User: The target is a MerR family transcriptional regulator from Variovorax: METSLTIAEVAQRTGLTAHTLRYYERIGLIAAVSRAPGGQRRYASADMDWLAFLLRLRETGMPIQGMQAFAGLRSQGDASVGERREMLEAHLAEVQARVEALQQSMQVLSTKIAHYRAIEAKVKTTPKTKRPSLSGTAPERKTSDDEHTSKPDQQRQPALRARAGQAAGNRR

The starting design is a 79-residue minibinder: QDDFEDLFFELFLDFLDQIPDGDDEDEVDEIFDEYDELYNSDDEGSEKSFKEFFDKLGKRYGVDYEDTFEEVFKELKEL

Co-folded model of the target and the binder:
Amino acid sequence: METSLTIAEVAQRTGLTAHTLRYYERIGLIAAVSRAPGGQRRYASADMDWLAFLLRLRETGMPIQGMQAFAGLRSQGDASVGERREMLEAHLAEVQARVEALQQSMQVLSTKIAHYRAIEAKVKTTPKTKRPSLSGTAPERKTSDDEHTSKPDQQRQPALRARAGQAAGNRR
Amino acid sequence: QDDFEDLFFELFLDFLDQIPDGDDEDEVDEIFDEYDELYNSDDEGSEKSFKEFFDKLGKRYGVDYEDTFEEVFKELKEL
């Protein structure tokens, strides 16, 4: 059972390259990693636990300066636990707000899908009645609509803009 | 500007994850030095400087960042 890992083994396990791991150490996201007598980096299990947590902070969108500040506080040990908790609470609140915004967007998509399904059902169940006569011609006027009223050409349904919704805002 | 610097930092990490592990570490360390000097610069021309940095890297490593820059700058304009 291995108690320490080489940088190549860590890269394999984390999906990062050795270049990224060296850079993380350089900018203080990871504390200086122990070295074997030949100079090779040796990562302990505590380093791996920290890397896994750091990658989750990155995946959830913590800015680099925030990650550096958190790593700096971590180096102070238990004296900084309260500050680290407060940073994580603030970050979690920001992540929760983004999730809520995405959920609202999903609801809009859901409503649009239901609208299109209702149109499809009317098309399937509308009889081809020849109300006025016995001719076989179906008088059809179709409307195709769907143009967003916002802007002619560059625009459709707003994709995302602004910070309120990822580039979503503004389409207007 | 945090959003601007965060976007370029993520782009730099993506670059580091794409280059081969067998590359010369001294050469990669010079790239670290160049990025760190650019990132720690406090001039307002840093957006152009970041673009020039990534254009230089792209030519060296065969990556075209032009479409990526258009997405980044479009997103920044909407902030």

Where do they meet?

Advisor: The binder's first two helices and their connecting loop cover the target's helical stretch from His19 to Ile27, also reaching Thr17, Arg58, Pro63 and Ile64. Every structure and binding effect here is computed, not measured.

User: Is binding preserved, improved or reduced by the binder changes Phe32Leu, Asp33Tyr, Asp36Gln and Glu75Ser?

Advisor: Greatly reduced, the prediction says, with no reliable complex. Binder Phe32 originally lies against target His19, Arg22, Tyr23 and Arg26, while Asp33 and Asp36 pair with that last arginine. Shrinking the ring and removing both charges plausibly undoes this patch.

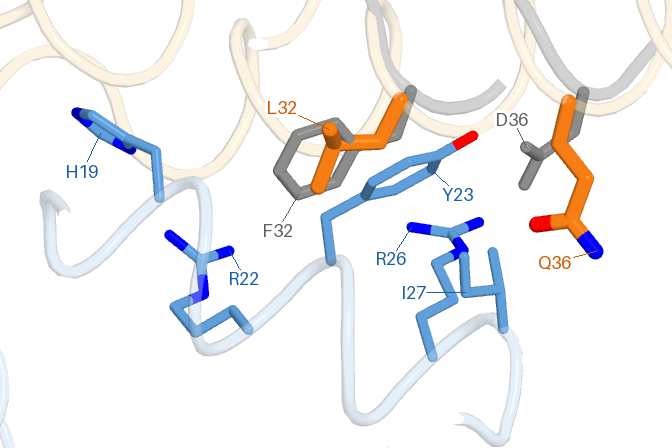
Phe32Leu and Asp36Gln near target Arg22, Tyr23 and Arg26, with old side chains gray, new ones orange and target residues blue. These views use one predicted model apiece and draw its polar contacts as dashes; a bond that most other predictions lack is treated as absent in the text.

User: Predict the consequence of Asp21Thr, Phe32Asn, Asp36Trp and Leu79Ile.

Advisor: Probably much weaker engagement, with no dependable placement. Asparagine lacks Phe32's broad nonpolar face, and tryptophan cannot replace Asp36's salt bridge to target Arg26. These are likelier causes than the peripheral changes, though neither is isolated.

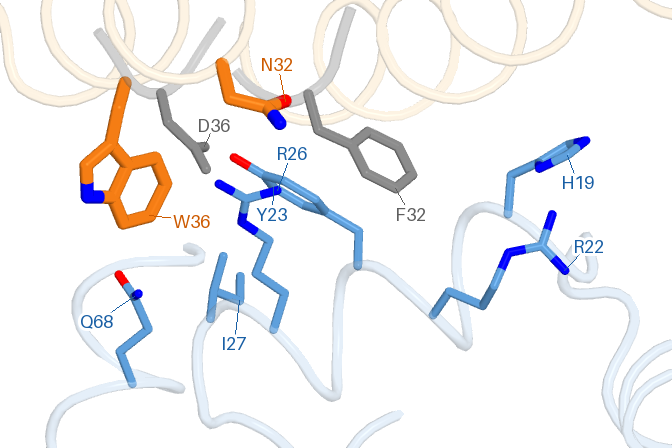
Phe32Asn and Asp36Trp near target Arg22, Tyr23 and Arg26.

User: Do Asp2Ser and Asp21Tyr disrupt association?

Advisor: Yes, predicted association weakens. Both aspartates only graze the target, and their replacements make no lasting contact. Binder Glu25 gains a salt bridge to target Arg22, but hydrogen bonds to target Thr17 and Leu13's packing on target Arg58 disappear, suggesting an indirect effect.

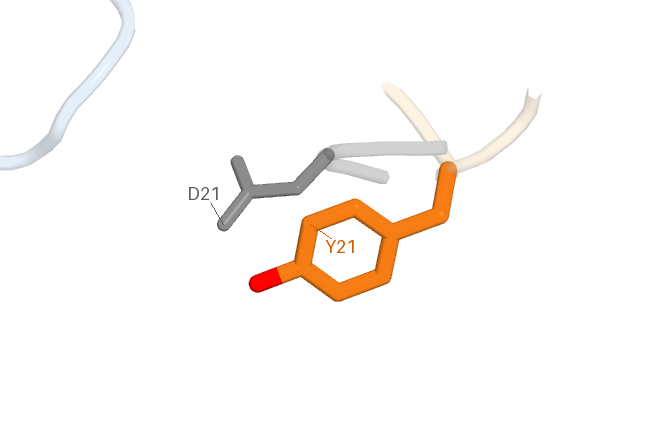
Asp21Tyr, with the old binder overlaid on the new pose.

User: Should I prioritize Gln1Ser, Asp2Glu, Asp3Glu and Asp6Asn?

Advisor: Yes, predicted binding rises, and this becomes the working design. Glu2 packs against target Gln65, which the shorter aspartate only brushed. Asn6 preserves the packing on target Pro63 and the hydrogen bond to target Ile64's backbone, so that role apparently needs no charge. Binder Leu7 also reaches target Arg163, and binder Tyr39 hydrogen-bonds to target Gln65. No single change can be credited.

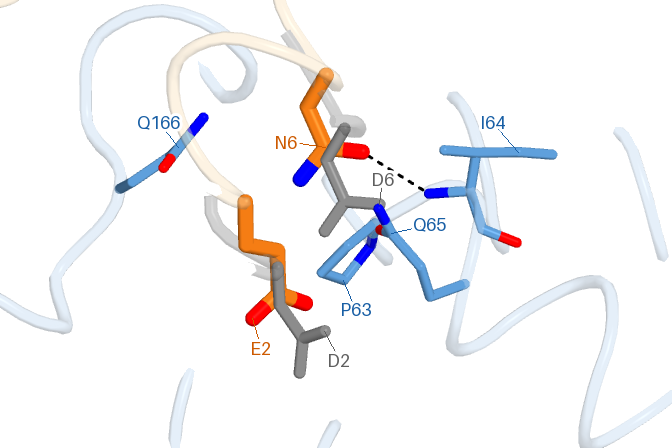
Asp6Asn and Asp2Glu near target Pro63, Ile64 and Gln65.

User: How do Glu2Asp, Asp29Gly, Asp33Leu and Tyr39Gln change affinity?

Advisor: They probably lower it sharply, leaving no credible complex. The acids that pair with target Arg22 and Arg26 are gone, and both residues touching target Gln65 are shortened. Glycine may also loosen the binder's second helix.

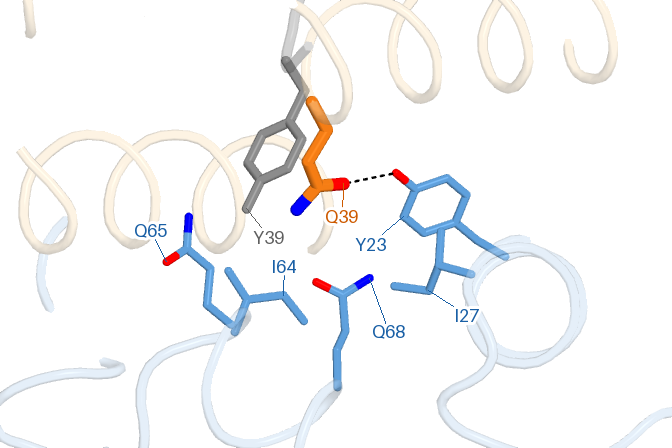
Tyr39Gln near target Ile64, Gln65 and Gln68.

User: Do Leu13Tyr and Asp36Trp leave binding intact?

Advisor: No, they severely impair predicted binding, and the pose is uncertain. Leu13 fits against target Tyr24 and Arg58, where tyrosine may be too bulky. Tryptophan again removes the carboxylate serving target Tyr23 and Arg26. Either could be responsible.

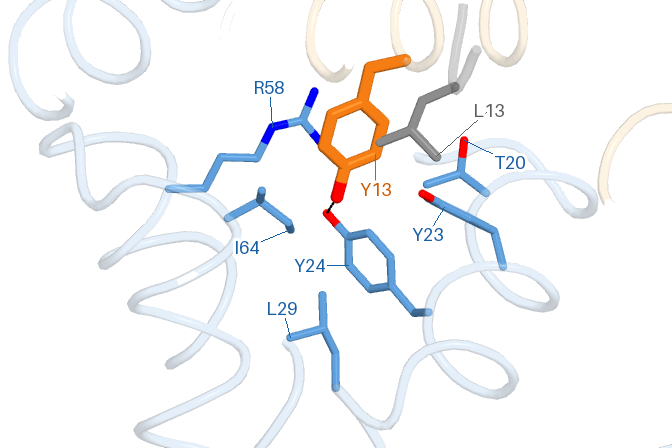
Leu13Tyr near target Thr20, Tyr24 and Arg58.

User: Is binding preserved, improved or reduced with Glu2Arg, Leu13Tyr, Phe32Tyr and Tyr39Arg?

Advisor: Greatly reduced in the model, with no trustworthy pose. Tyrosine at 13 recurs, strengthening the suspicion of crowding. However, Phe32 also gains a hydroxyl in a packed patch, and arginines replace the partners of target Gln65, adding positive charge near an arginine-rich surface.

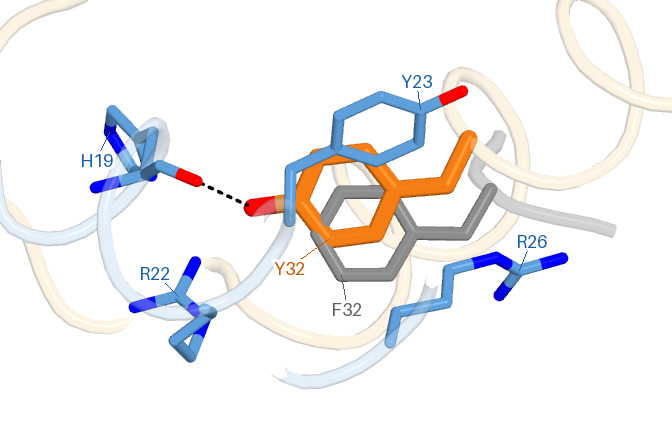
Phe32Tyr near target His19, Arg22, Tyr23 and Arg26.

User: What do you predict for Asp17Gln and Ile19Leu?

Advisor: Probably stronger engagement, so both enter the working design. Gln17 keeps the aspartate's hydrogen bonds to target Thr20 and the Thr17 backbone, adding others to target Gly15's backbone and Thr17's side chain. Its longer reach and ability to donate hydrogen bonds may explain this. Leu19 packs on target His19 as isoleucine did, while binder Leu7 loses target Arg163.

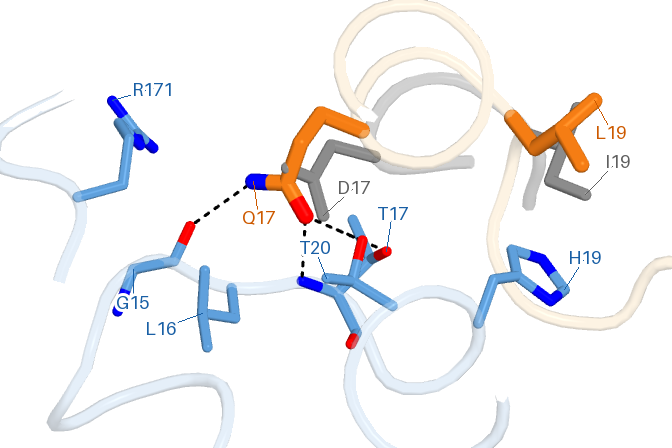
Asp17Gln and Ile19Leu near target Gly15, Thr17, His19 and Thr20.

User: Do Leu13Ile and Asp23Val disrupt association?

Advisor: No, they are predicted to promote it, and both are carried forward. Ile13 retains target Tyr24 and Arg58 and adds Thr20, suggesting that a compact, branched side chain suits this spot. Val23, like the aspartate, only skims target His19, and binder Tyr35 now packs on target Tyr23. The two changes' contributions cannot be separated.

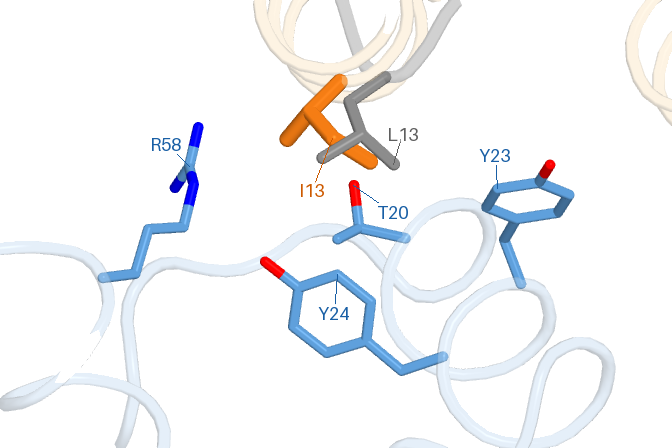
Leu13Ile near target Thr20, Tyr24 and Arg58.

User: Should I prioritize Gln18Asn, Pro20Asn, Asp29Glu and Tyr65Phe?

Advisor: No particular reason; predicted binding is about the same, so the working design stands. The pose shifts, and position 29 trades its salt bridge from target Arg22 to Arg26. Asn20 keeps proline's hydrogen bond to target His19, which uses the binder's backbone. Positions 18 and 65 stay clear of the target.

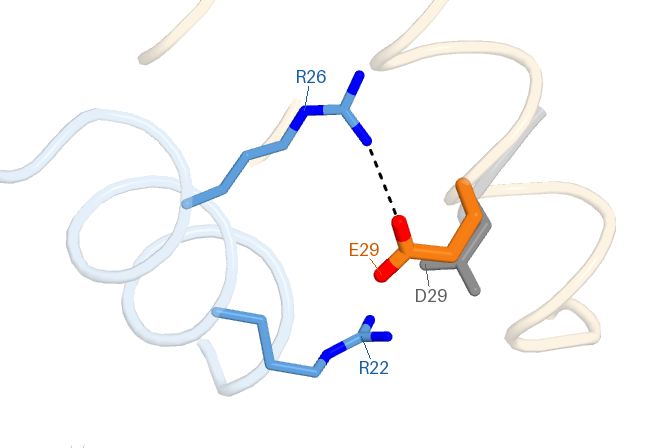
Asp29Glu near target Arg22 and Arg26.

User: How do Asp21Glu and Lys74Arg change affinity?

Advisor: They probably leave it unchanged, and neither is kept. Both preserve charge. Position 21 still brushes target His19, though no longer Thr17, and position 74 has no steady partner.

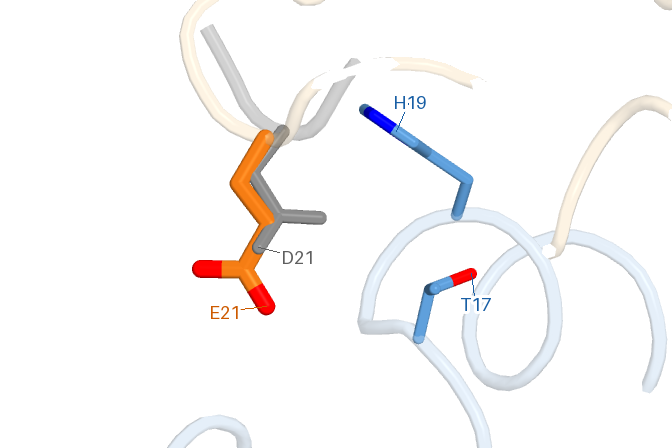
Asp21Glu near target Thr17 and His19.

User: Does Asp21Glu with Asp55Glu leave binding intact?

Advisor: Yes, essentially untouched in the prediction, and the working design stays. Although the pose moves, Glu21 only grazes target Thr17, Ala18 and His19, and position 55 remains off the interface. Either acid seems acceptable at 21.

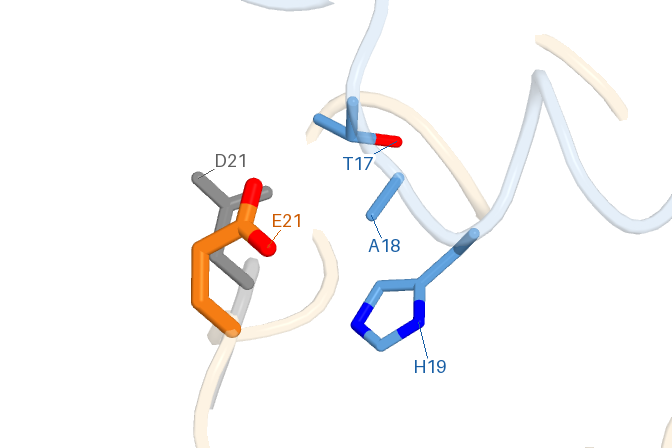
Asp21Glu near target Thr17, Ala18 and His19.

User: Is binding preserved, improved or reduced following Leu11Asn, Phe15Leu, Leu19Gln and Asp36Arg?

Advisor: Predicted binding is greatly reduced, with no convincing complex. Arginine at 36 would replace attraction to target Arg26 with repulsion, and Gln19 offers target His19 a less hydrophobic surface. Leu11 and Phe15 make no steady target contact but may support the binder's fold.

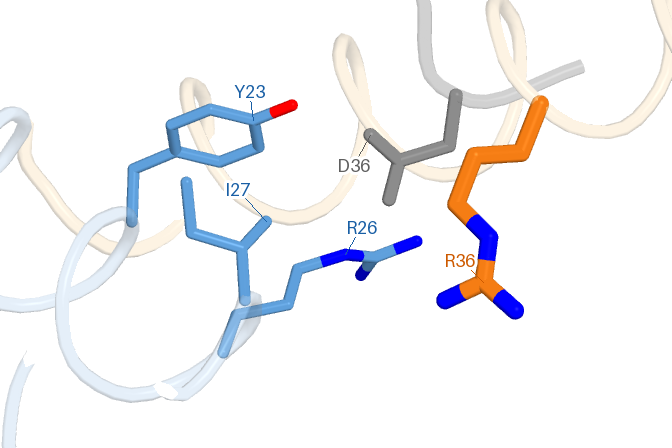
Asp36Arg overlaid on the earlier design's pose, near target Tyr23, Arg26 and Ile27.

User: Predict the consequence of Asn6Tyr, Leu11Val, Leu19Phe and Pro20Glu.

Advisor: Probably far weaker engagement, without a settled pose. Tyrosine may not fit where Asn6 meets target Pro63 and Ile64's backbone, and Phe19 could crowd target His19. Losing Pro20 is a less obvious cause, since an earlier candidate tolerates asparagine there.

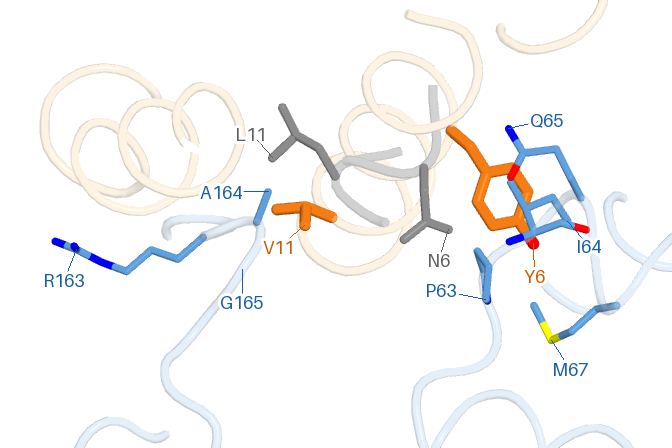
Asn6Tyr and Leu11Val overlaid on the earlier design's pose, with target Pro63, Ile64 and Gln65.

User: Do Arg60Lys and Phe73Met disrupt association?

Advisor: No, predicted association is essentially unaffected, and neither is adopted. These positions, in the binder's third and fourth helices, have no lasting target contact before or after.

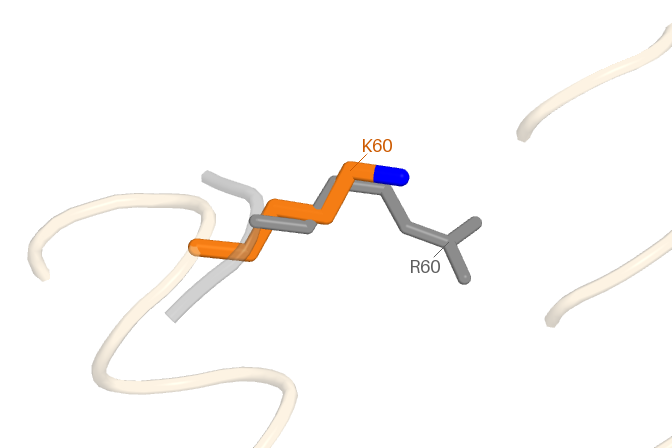
Arg60Lys, with no target residue close enough to draw.

User: Should I prioritize Leu11Val and Gln17Thr?

Advisor: No, predicted binding falls. Thr17 merely packs against the target's own Thr17, losing glutamine's hydrogen bonds to target Gly15, Thr17 and Thr20. Threonine is probably too short, although Val11, off the interface, could also contribute by weakening the helix.

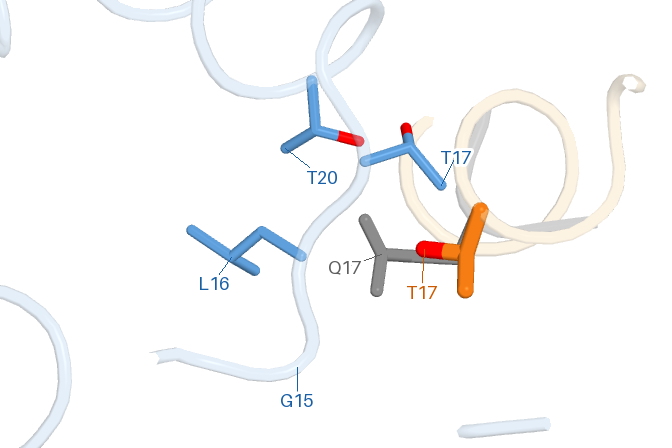
Gln17Thr near target Gly15, Leu16, Thr17 and Thr20.

User: How do Glu47Leu and Glu75Lys change affinity?

Advisor: They probably leave it about the same, so neither is retained. Position 47 stays away from the target. Lys75 newly touches target Ala164, outside the main site, without evident benefit.

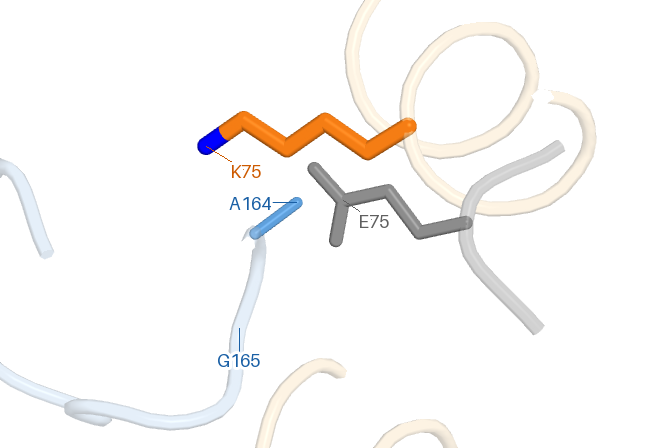
Glu75Lys near target Ala164 and Gly165.

User: Which design is best overall?

Advisor: The one carrying Gln1Ser, Asp2Glu, Asp3Glu, Asp6Asn, Leu13Ile, Asp17Gln, Ile19Leu and Asp23Val. It is predicted to bind far better than the start, with a confidently modeled interface.

Its sequence is: SEEFENLFFELFIDFLQQLPDGVDEDEVDEIFDEYDELYNSDDEGSEKSFKEFFDKLGKRYGVDYEDTFEEVFKELKEL

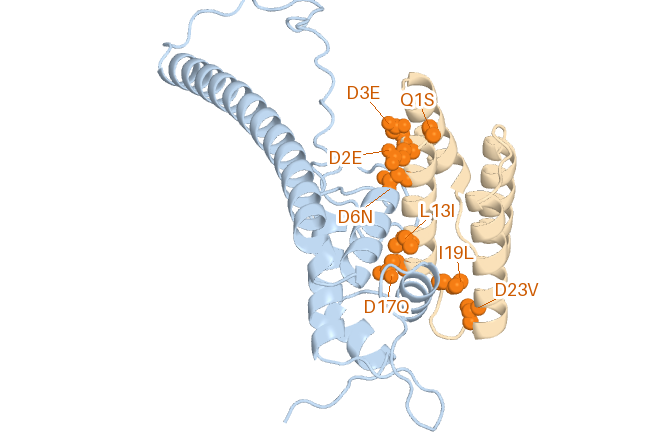
The final complex, with the target pale blue, the binder pale orange and changed side chains as orange spheres.

User: What does this target want from a binder?

Advisor: The predictions favor nonpolar packing bordered by acids and hydrogen bonds. Binder Phe9 covers target Ile27 and Ile64, while Phe12, Leu16, Phe32 and Tyr35 surround target Tyr23. A compact isoleucine suits position 13, against target Thr20, Tyr24 and Arg58, and binder Leu19 and Val28 rest on target His19.

Acids at binder positions 10, 29, 33 and 36 complement target Arg58, Arg22 and Arg26. Glutamine at 17 reaches the target's Gly15 to Thr20 segment, a small polar residue at 6 meets target Ile64's backbone, and binder Glu2, Glu5 and Tyr39 engage target Gln65.

The predictions argue against large aromatics at 6, 13 and 21, threonine at 17, replacing Phe32, and removing the acids at 33 or 36. Because every candidate combines changes, these single-position preferences remain inferences.